# Side-chain replacements in a minibinder against a TfoX N-terminal domain-containing protein

The starting design is an 85-residue helical minibinder that lays its first helix across strands and loops of its target, a TfoX N-terminal domain-containing protein from Hyphomicrobiales. All structures and outcomes here come from computation, not experiment.

Target sequence: MGVSETAKALFDKLVHQQGDKLGVDVGKMLHADALRVAGKGFAFATGDRIVMKLPKERIDELEGEGVGERMTMGSGLKQRTMREWIAIPCDEDEACLELADEARRFVQSL

Starting design: SEEEKEEKLAHFIVELTDILDELIAKEKQGKGPEVAGEVMKLIVEVFEENGLKVPDEKVKRYEALLKEKGSRTLVSIFEDLLSQN

The predicted pose of the binder on its target:
């Protein structure tokens, strides 16, 4: 399954929002379509969420505001700490539109 | 569960994206083949953290492939390893 109808619709909005920006395209990362800038992925949809790459400090702020949850990897004692990826519920559509633009600019600067 | 599988896939996409970007950066410095072993070690760690095994012969084969063909093979390597589990 992978992506809900709501998350897919929001991702399509993000593609339309970002599609005329320099270097932006959509590409496959495993089984997901991902927004990329200069070939670097910055956003994709999964389940009922949009996952985005943002600076660590920005993600700290967003978690503190209750906007989303930082992505983690691993389990238990071996769980990886802090990544530059946050998952945002797709019902946060205004936040997702603003943050996708932030994510593109962040990843473009890398 | 279905939700757990979706979360694992999202985590693999994140890891693949970050590994790919780092490998591409090394390739721009002329160090692509030099880091192929380190890339495969990181991939093995990611899979093992999720309870998945990477056969030693695939590690050797994919390290050689990365040295020969570079970052453009990385997605296919991940896809193959995921399909085994």
């Amino acid at each position: 399954m992978g992506v809900s109808e709501t998350a897919k619709a929001l991702f399509d909005k993000l593609v339309h929002q970002q599609g005329d920006k320099l270097g932006v395209d959509v590409g496959k990362m495993l089984h997901a379509d991902a927004l990329r800038v200069a070939g670097k992925g910055f956003a994709f949809a999964t389940g009922d969420r949009i996952v985005m790459k943002l600076p660590k400090e920005r993600i700290d702020e967003l978690e503190g505001e209750g906007v989303g949850e930082r992505m983690t990897m691993g389990s238990g004692l071996k769980q990886r700490t802090m990544r530059e990826w946050i998952a945002i519920p797709c019902d946060e559509d205004e936040a997702c539109l603003e943050l996708a633009d932030e994510a593109r600019r962040f990843v473009q600067s890398l | 569960s279905e939700e757990e599988k979706e979360e694992k896939l999202a985590h693999f996409i994140v890891e693949l994206t970050d590994i790919l970007d780092e490998l591409i950066a090394k390739e721009k410095q002329g160090k692509g083949p030099e880091v192929a072993g380190e890339v495969m070690k990181l991939i093995v760690e990611v899979f093992e953290e999720n309870g998945l095994k990477v056969p030693d012969e695939k590690v050797k084969r994919y390290e050689a492939l990365l040295k020969e063909k570079g970052s453009r093979t990385l997605v296919s390597i991940f896809e193959d390893l995921l399909s085994q589990n």

Along binder helix 1, A10, I13, V14 and T17 cover a largely hydrophobic surface that includes target M29, F44 and W85. Binder D18 forms a salt bridge with target K53 and a hydrogen bond with W85, while binder H11 meets the target loop at M71 to M73. Helix 4 brings F78 and L82 against target L30. Each round modifies the template, meaning the best design so far.

## Round 1: E15Q and V75N

Binder E15 lies against target M73 and forms a salt bridge with R80, while V75, on helix 4, only grazes target L30. With glutamine and asparagine in their places, predicted binding is improved, and both replacements enter the template.

Q15 now rests on target M82, and N75 hydrogen-bonds to the backbone of target K28. A polar anchor for helix 4 may outweigh the lost salt bridge, although the two effects cannot be separated.

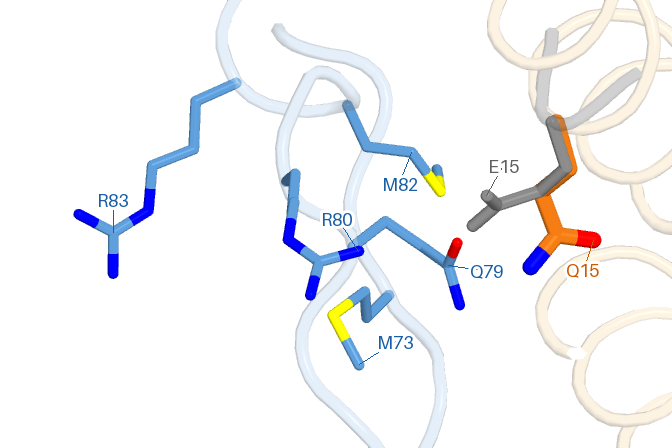
E15Q near target M73, R80 and M82, with the old side chain in gray, the new one in orange and target residues in blue. Each close-up shows one of several predicted models, with close polar atoms joined by dashes; only those that persist from model to model count as bonds in the text.

## Round 2: V14P and A25S

In helix 1, V14 sits against target F44, M82 and W85, whereas A25 has no consistent partner. The pair of replacements is predicted to be deleterious and is not kept.

P14 retains the valine's neighbours, and S25 adds a hydrogen bond to target K40, but binder L9, H11 and F12 each lose some packing. Proline cannot donate a backbone hydrogen bond and may distort the helix.

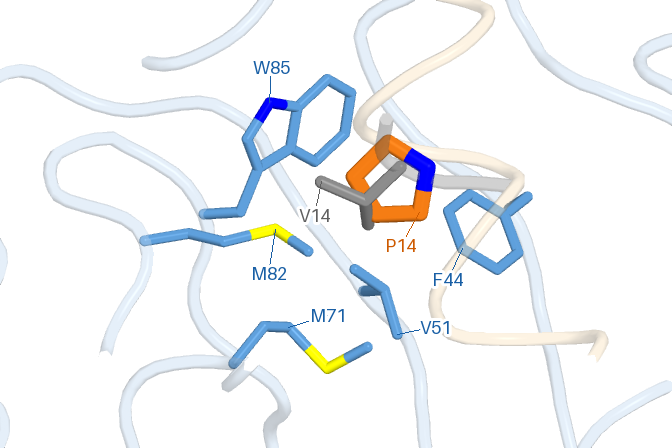
V14P among target F44, M82 and W85.

## Round 3: H11Y and E79V

Binder H11 contacts target M71, T72 and M82 and hydrogen-bonds to the T72 backbone. E79, on helix 4, scarcely reaches target L30. Predicted affinity is higher after these replacements, and the variant becomes the template.

Y11 gives up the hydrogen bond but extends over target M73, R80 and T81 as well. V79 settles on target L30, and binder E49 gains a salt bridge with target R80. Both the larger ring and the nonpolar valine plausibly suit their hydrophobic neighbours.

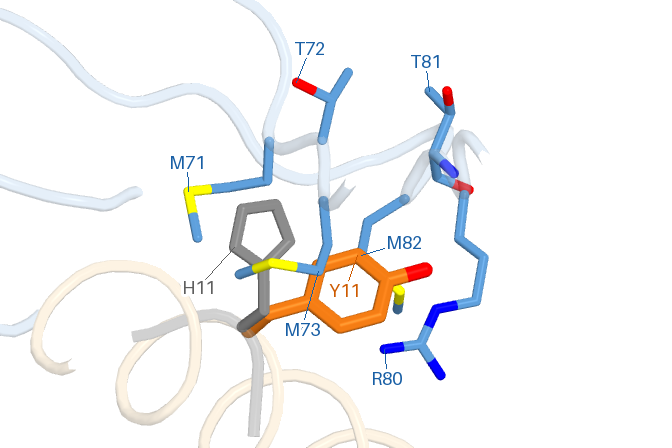
H11Y beside target M71 to M73 and R80 to M82.

## Round 4: Y11L and V14Y

Binder Y11 spans target M71 to M73 and R80 to M82, and V14, a helical turn away, faces target F44, M82 and W85. By the model, the variant is far less likely to bind, so the template stands.

No reliable bound arrangement emerges, leaving the new contacts unknown. Tyrosine may be too large for the valine's site, and leucine may cover the loops poorly.

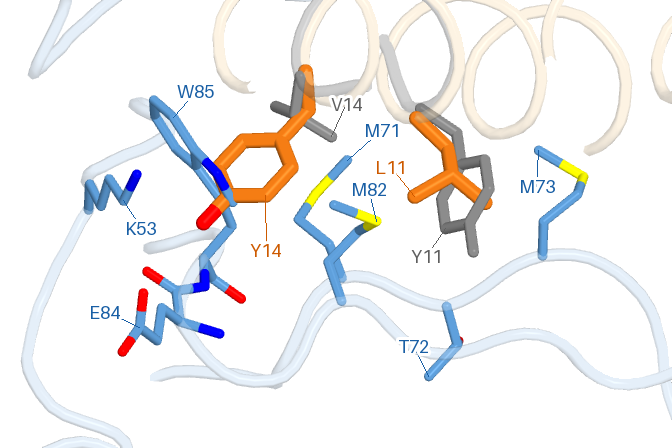
Y11L and V14Y overlaid on the template's pose, near target M71, M73, M82 and W85.

## Round 5: Y11F and E49I

This round removes the hydroxyl of binder Y11, which lies across the target's methionine-rich loops, and the charge of E49, which pairs with target R80 from helix 2. Predicted binding is sharply reduced, and neither replacement is retained.

F11 holds only target M73 and M82, while I49 touches R80 without a salt bridge. Either the narrower loop coverage or the missing charge pair could be responsible.

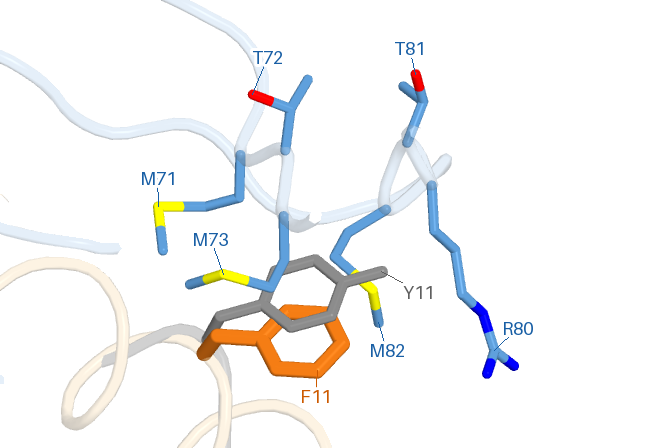
Y11F with target M71, M73, R80 and M82.

## Round 6: E49A

Binder E49, the salt-bridge partner of target R80, is now replaced alone. The change is predicted to be strongly deleterious, and glutamate stays.

A49 still touches R80 but cannot complement its charge, and binder Y11 loses target T81, among other shifts. The salt bridge therefore appears important, perhaps because it positions the arginine beside the tyrosine. Its loss could also account for round 5.

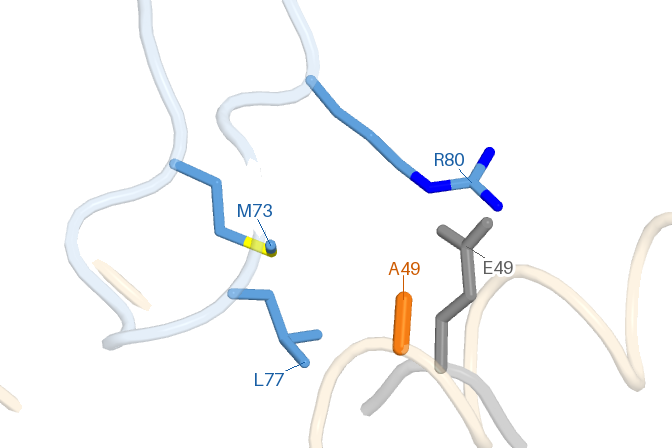
E49A near target M73, L77 and R80.

## Round 7: F12L and I24S

Binder F12 leans on target L30, and I24, further along helix 1, covers target G39 and K40. The smaller side chains give lower predicted affinity and are not adopted.

L12 only brushes L30, and S24 makes no lasting contact. Other binder residues close in on L30, but Y11 loses target R80 and T81. Thinner hydrophobic packing at either replaced position is a likely cause.

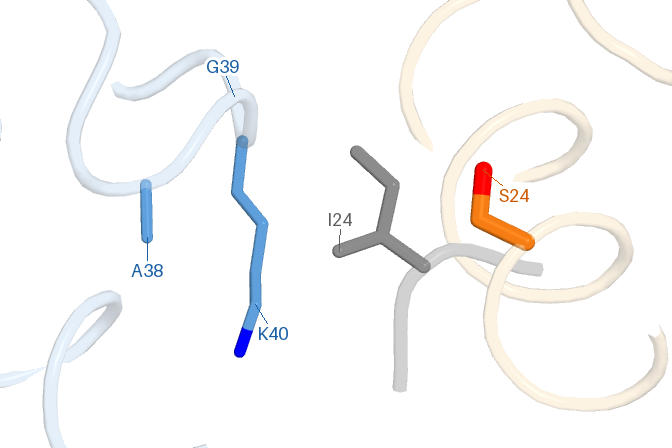
I24S opposite target A38, G39 and K40.

## Round 8: L9K and D21Y

Binder L9 contacts target M1. Binder D21 rests on target K40, hydrogen-bonds to the G41 backbone and pairs with K53. The model makes this variant less likely to bind, leaving the template as it is.

Y21 keeps the backbone bond and reaches target V107 and L110, but K9 leaves M1, and binder Y11 slips from target R80 and T81. The added surface apparently fails to offset the losses elsewhere.

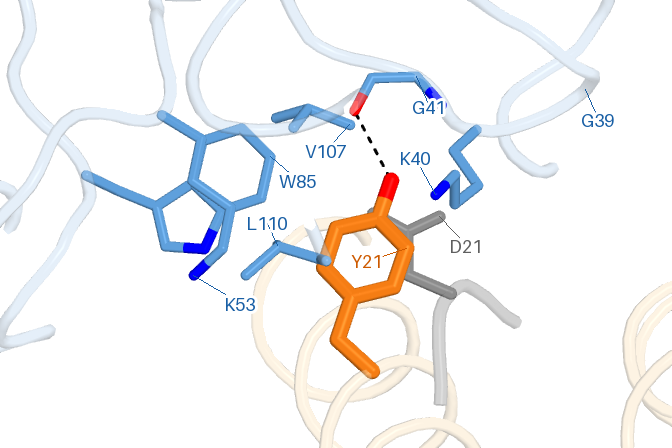
D21Y among target K40, G41, K53, V107 and L110.

## Round 9: E49D and F78P

Binder E49, paired with target R80, is shortened by one methylene, and F78, which meets target M29 from helix 4, becomes proline. Predicted binding is reduced, and both replacements are dropped.

D49 forms no salt bridge and merely skims target S75, while P78 contacts target L30. Aspartate may be too short to reach the arginine, and proline may also disturb helix 4.

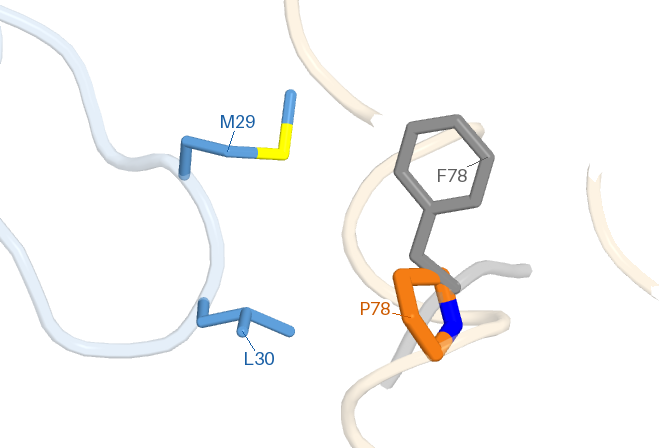
F78P next to target M29 and L30.

## Round 10: F12Y and Q15A

In the template, binder F12 lies on target L30, and Q15 has only marginal contact with target R80 and M82. Replacing both gives much lower predicted affinity, so neither change is kept.

Y12 hardly reaches L30, A15 grazes M82, and binder K8 and Y11 lose some of their loop contacts. A hydroxyl may be unwelcome beside leucine, but the contacts do not clearly explain so large an effect.

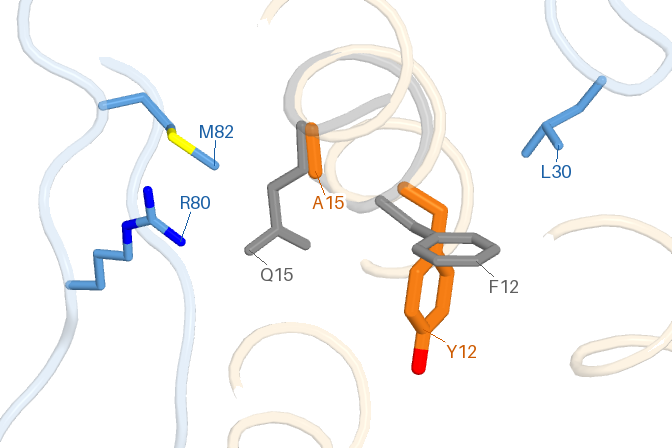
F12Y and Q15A with target L30, R80 and M82.

## Round 11: Y11F and V14P

Two earlier replacements are combined, at binder Y11 on the target loops and at V14 over target F44, M82 and W85. Together they are predicted to be highly deleterious, and the template is retained.

F11 keeps target M71 to M73 and M82 but not R80 or T81, while P14 has the same partners as valine. Reduced loop coverage and helix strain may both contribute, since neither replacement is isolated.

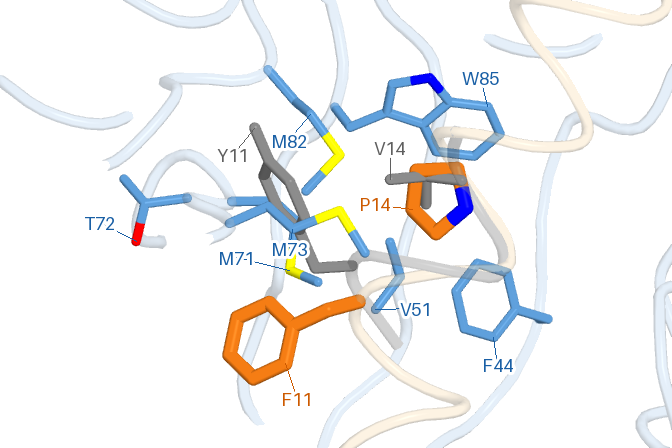
Y11F and V14P against target F44, M71, M73, M82 and W85.

## Round 12: D21N

Binder D21, which engages target K40, the G41 backbone and the charge of K53, becomes its neutral amide counterpart. This replacement is predicted to be beneficial and is carried forward.

N21 preserves the K40 contact and the backbone hydrogen bond without the salt bridge, and binder V14 gains target M71. Because binder D18 already pairs with K53, a second carboxylate may add little while costing more to strip of water.

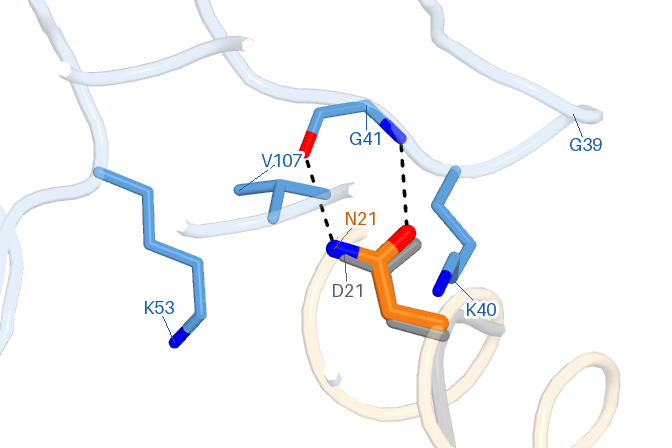
D21N beside target K40, G41 and K53.

## Round 13: E6R and V14H

Binder E6 lies at the fringe, just within reach of target G2, T46 and G47, whereas V14 is surrounded by target F44, M71, M82 and W85. Predicted affinity is far lower with these replacements, which are discarded.

The variant cannot be placed on the target with confidence. As in round 4, a larger, more polar residue at position 14 may fit the hydrophobic site badly, though the charge reversal at position 6 could contribute.

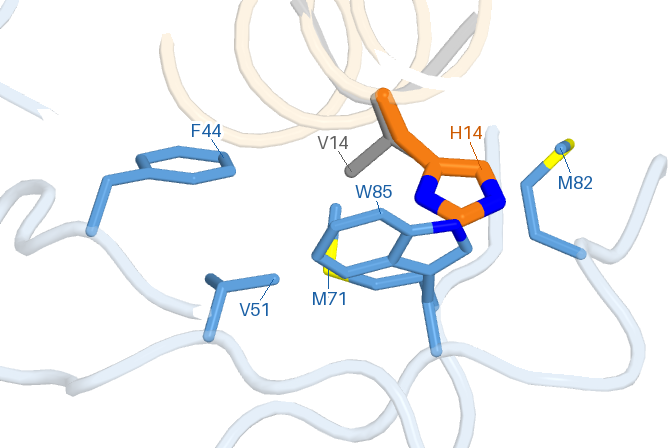
V14H superimposed on the template's pose, among target F44, M71, M82 and W85.

## Round 14: Y11M and N21D

Methionine replaces binder Y11 on the target loops, and N21, which contacts target K40 and G41, reverts to aspartate. The resulting design is less likely to bind, by the model, and does not displace the template.

M11 misses target R80 and T81. D21 keeps the asparagine's contacts, but binder V14 loses target M71. The reversion undoes round 12 and may explain the decline, so the effect of methionine itself is uncertain.

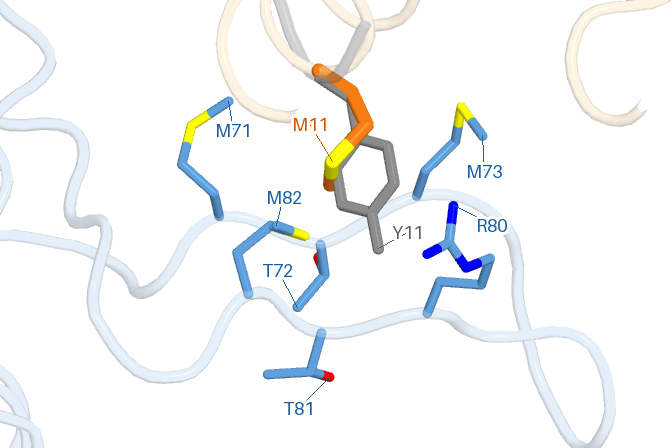
Y11M alongside target M71 to M73 and R80 to M82.

## Round 15: T17N

Binder T17, midway along helix 1, fits against target G41 and W85. Asparagine here greatly reduces predicted binding, and threonine remains.

N17 keeps both partners, adds target M29 and hydrogen-bonds to the G41 backbone, so the contacts alone do not explain the result. Burying an amide in place of threonine's compact, partly nonpolar side chain may cost more than the new bond returns.

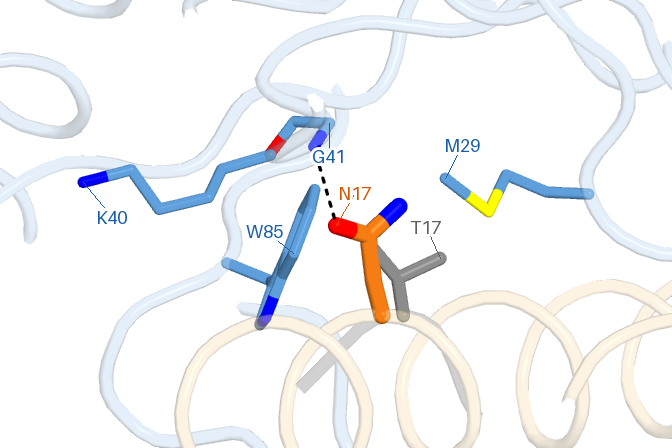
T17N near target M29, G41 and W85.

## Round 16: I24M and N75S

Binder I24 covers target G39 and K40. In the current template, N75 rests on target M29 and hydrogen-bonds to the L30 backbone. The model finds the variant much less likely to bind, and it is set aside.

M24 keeps the same partners, but S75 loses the hydrogen bond and only brushes target K28, while binder V79 leaves target L30. A loosened helix 4 is the more evident explanation, although a cost from the flexible methionine cannot be excluded.

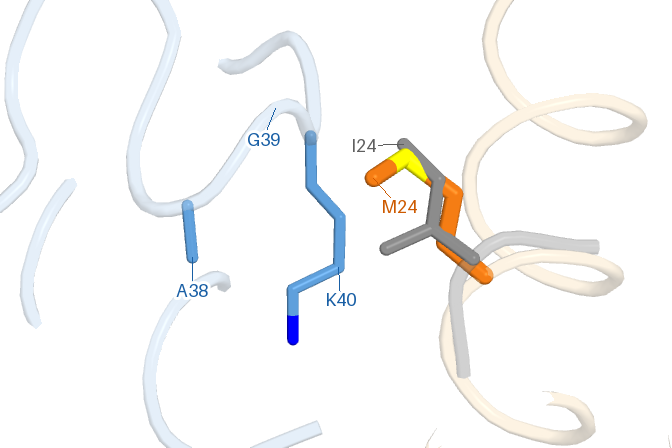
I24M facing target A38, G39 and K40.

## Round 17: L9W

Binder L9, which touches target M1, is enlarged to tryptophan. Predicted binding is essentially unchanged, and the template keeps leucine.

W9 contacts both M1 and target L30, and binder I13 also gains L30, but Y11 loses target M71. The site seems to have room for a large hydrophobic residue, with gains and losses roughly cancelling.

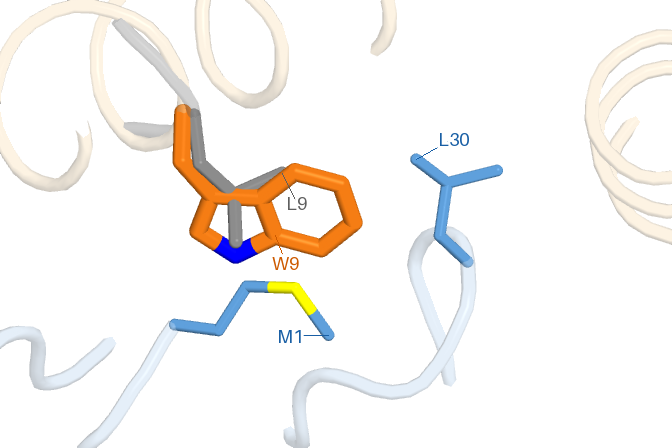
L9W with target M1 and L30.

## The final design and what the target favors

The best design is that of round 12, which carries H11Y, E15Q, D21N, V75N and E79V. Its predicted affinity is far higher than that of the starting design, and its interface is modelled with confidence.

Final design: SEEEKEEKLAYFIVQLTDILNELIAKEKQGKGPEVAGEVMKLIVEVFEENGLKVPDEKVKRYEALLKEKGSRTLNSIFVDLLSQN

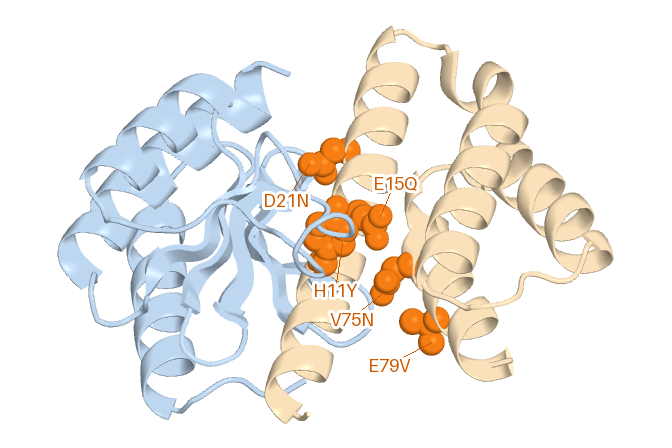
The final complex, with the target in pale blue, the binder in pale orange and side chains that differ from the start as orange spheres.

The predictions favor an unbroken first helix with compact side chains at its centre: V14 over target F44, M71, M82 and W85, and T17 against target G41 and W85. Binder I13 and D18 add hydrophobic packing and a salt bridge to target K53, respectively, though neither is varied. At position 21, a neutral amide bonded to the target G41 backbone is preferred to aspartate, with I24 covering the adjacent loop.

On one flank, the model favors tyrosine at binder position 11 across the methionine-rich loops, and glutamate at 49 to pair with target R80. On the other, it favors nonpolar F12, F78 and V79 around target M29 and L30, with N75 bonded to the backbone there. The preferences at 17, 21 and 49 rest on single replacements, as does the tolerance for tryptophan at 9, whereas the others are inferred from pairs.

The predictions argue against proline in the contacting helices, bulky polar rings at 14, asparagine at 17 and loss of the charge pair at 49. They also disfavor extra peripheral contacts gained at the expense of packing on the target's methionine-rich loops.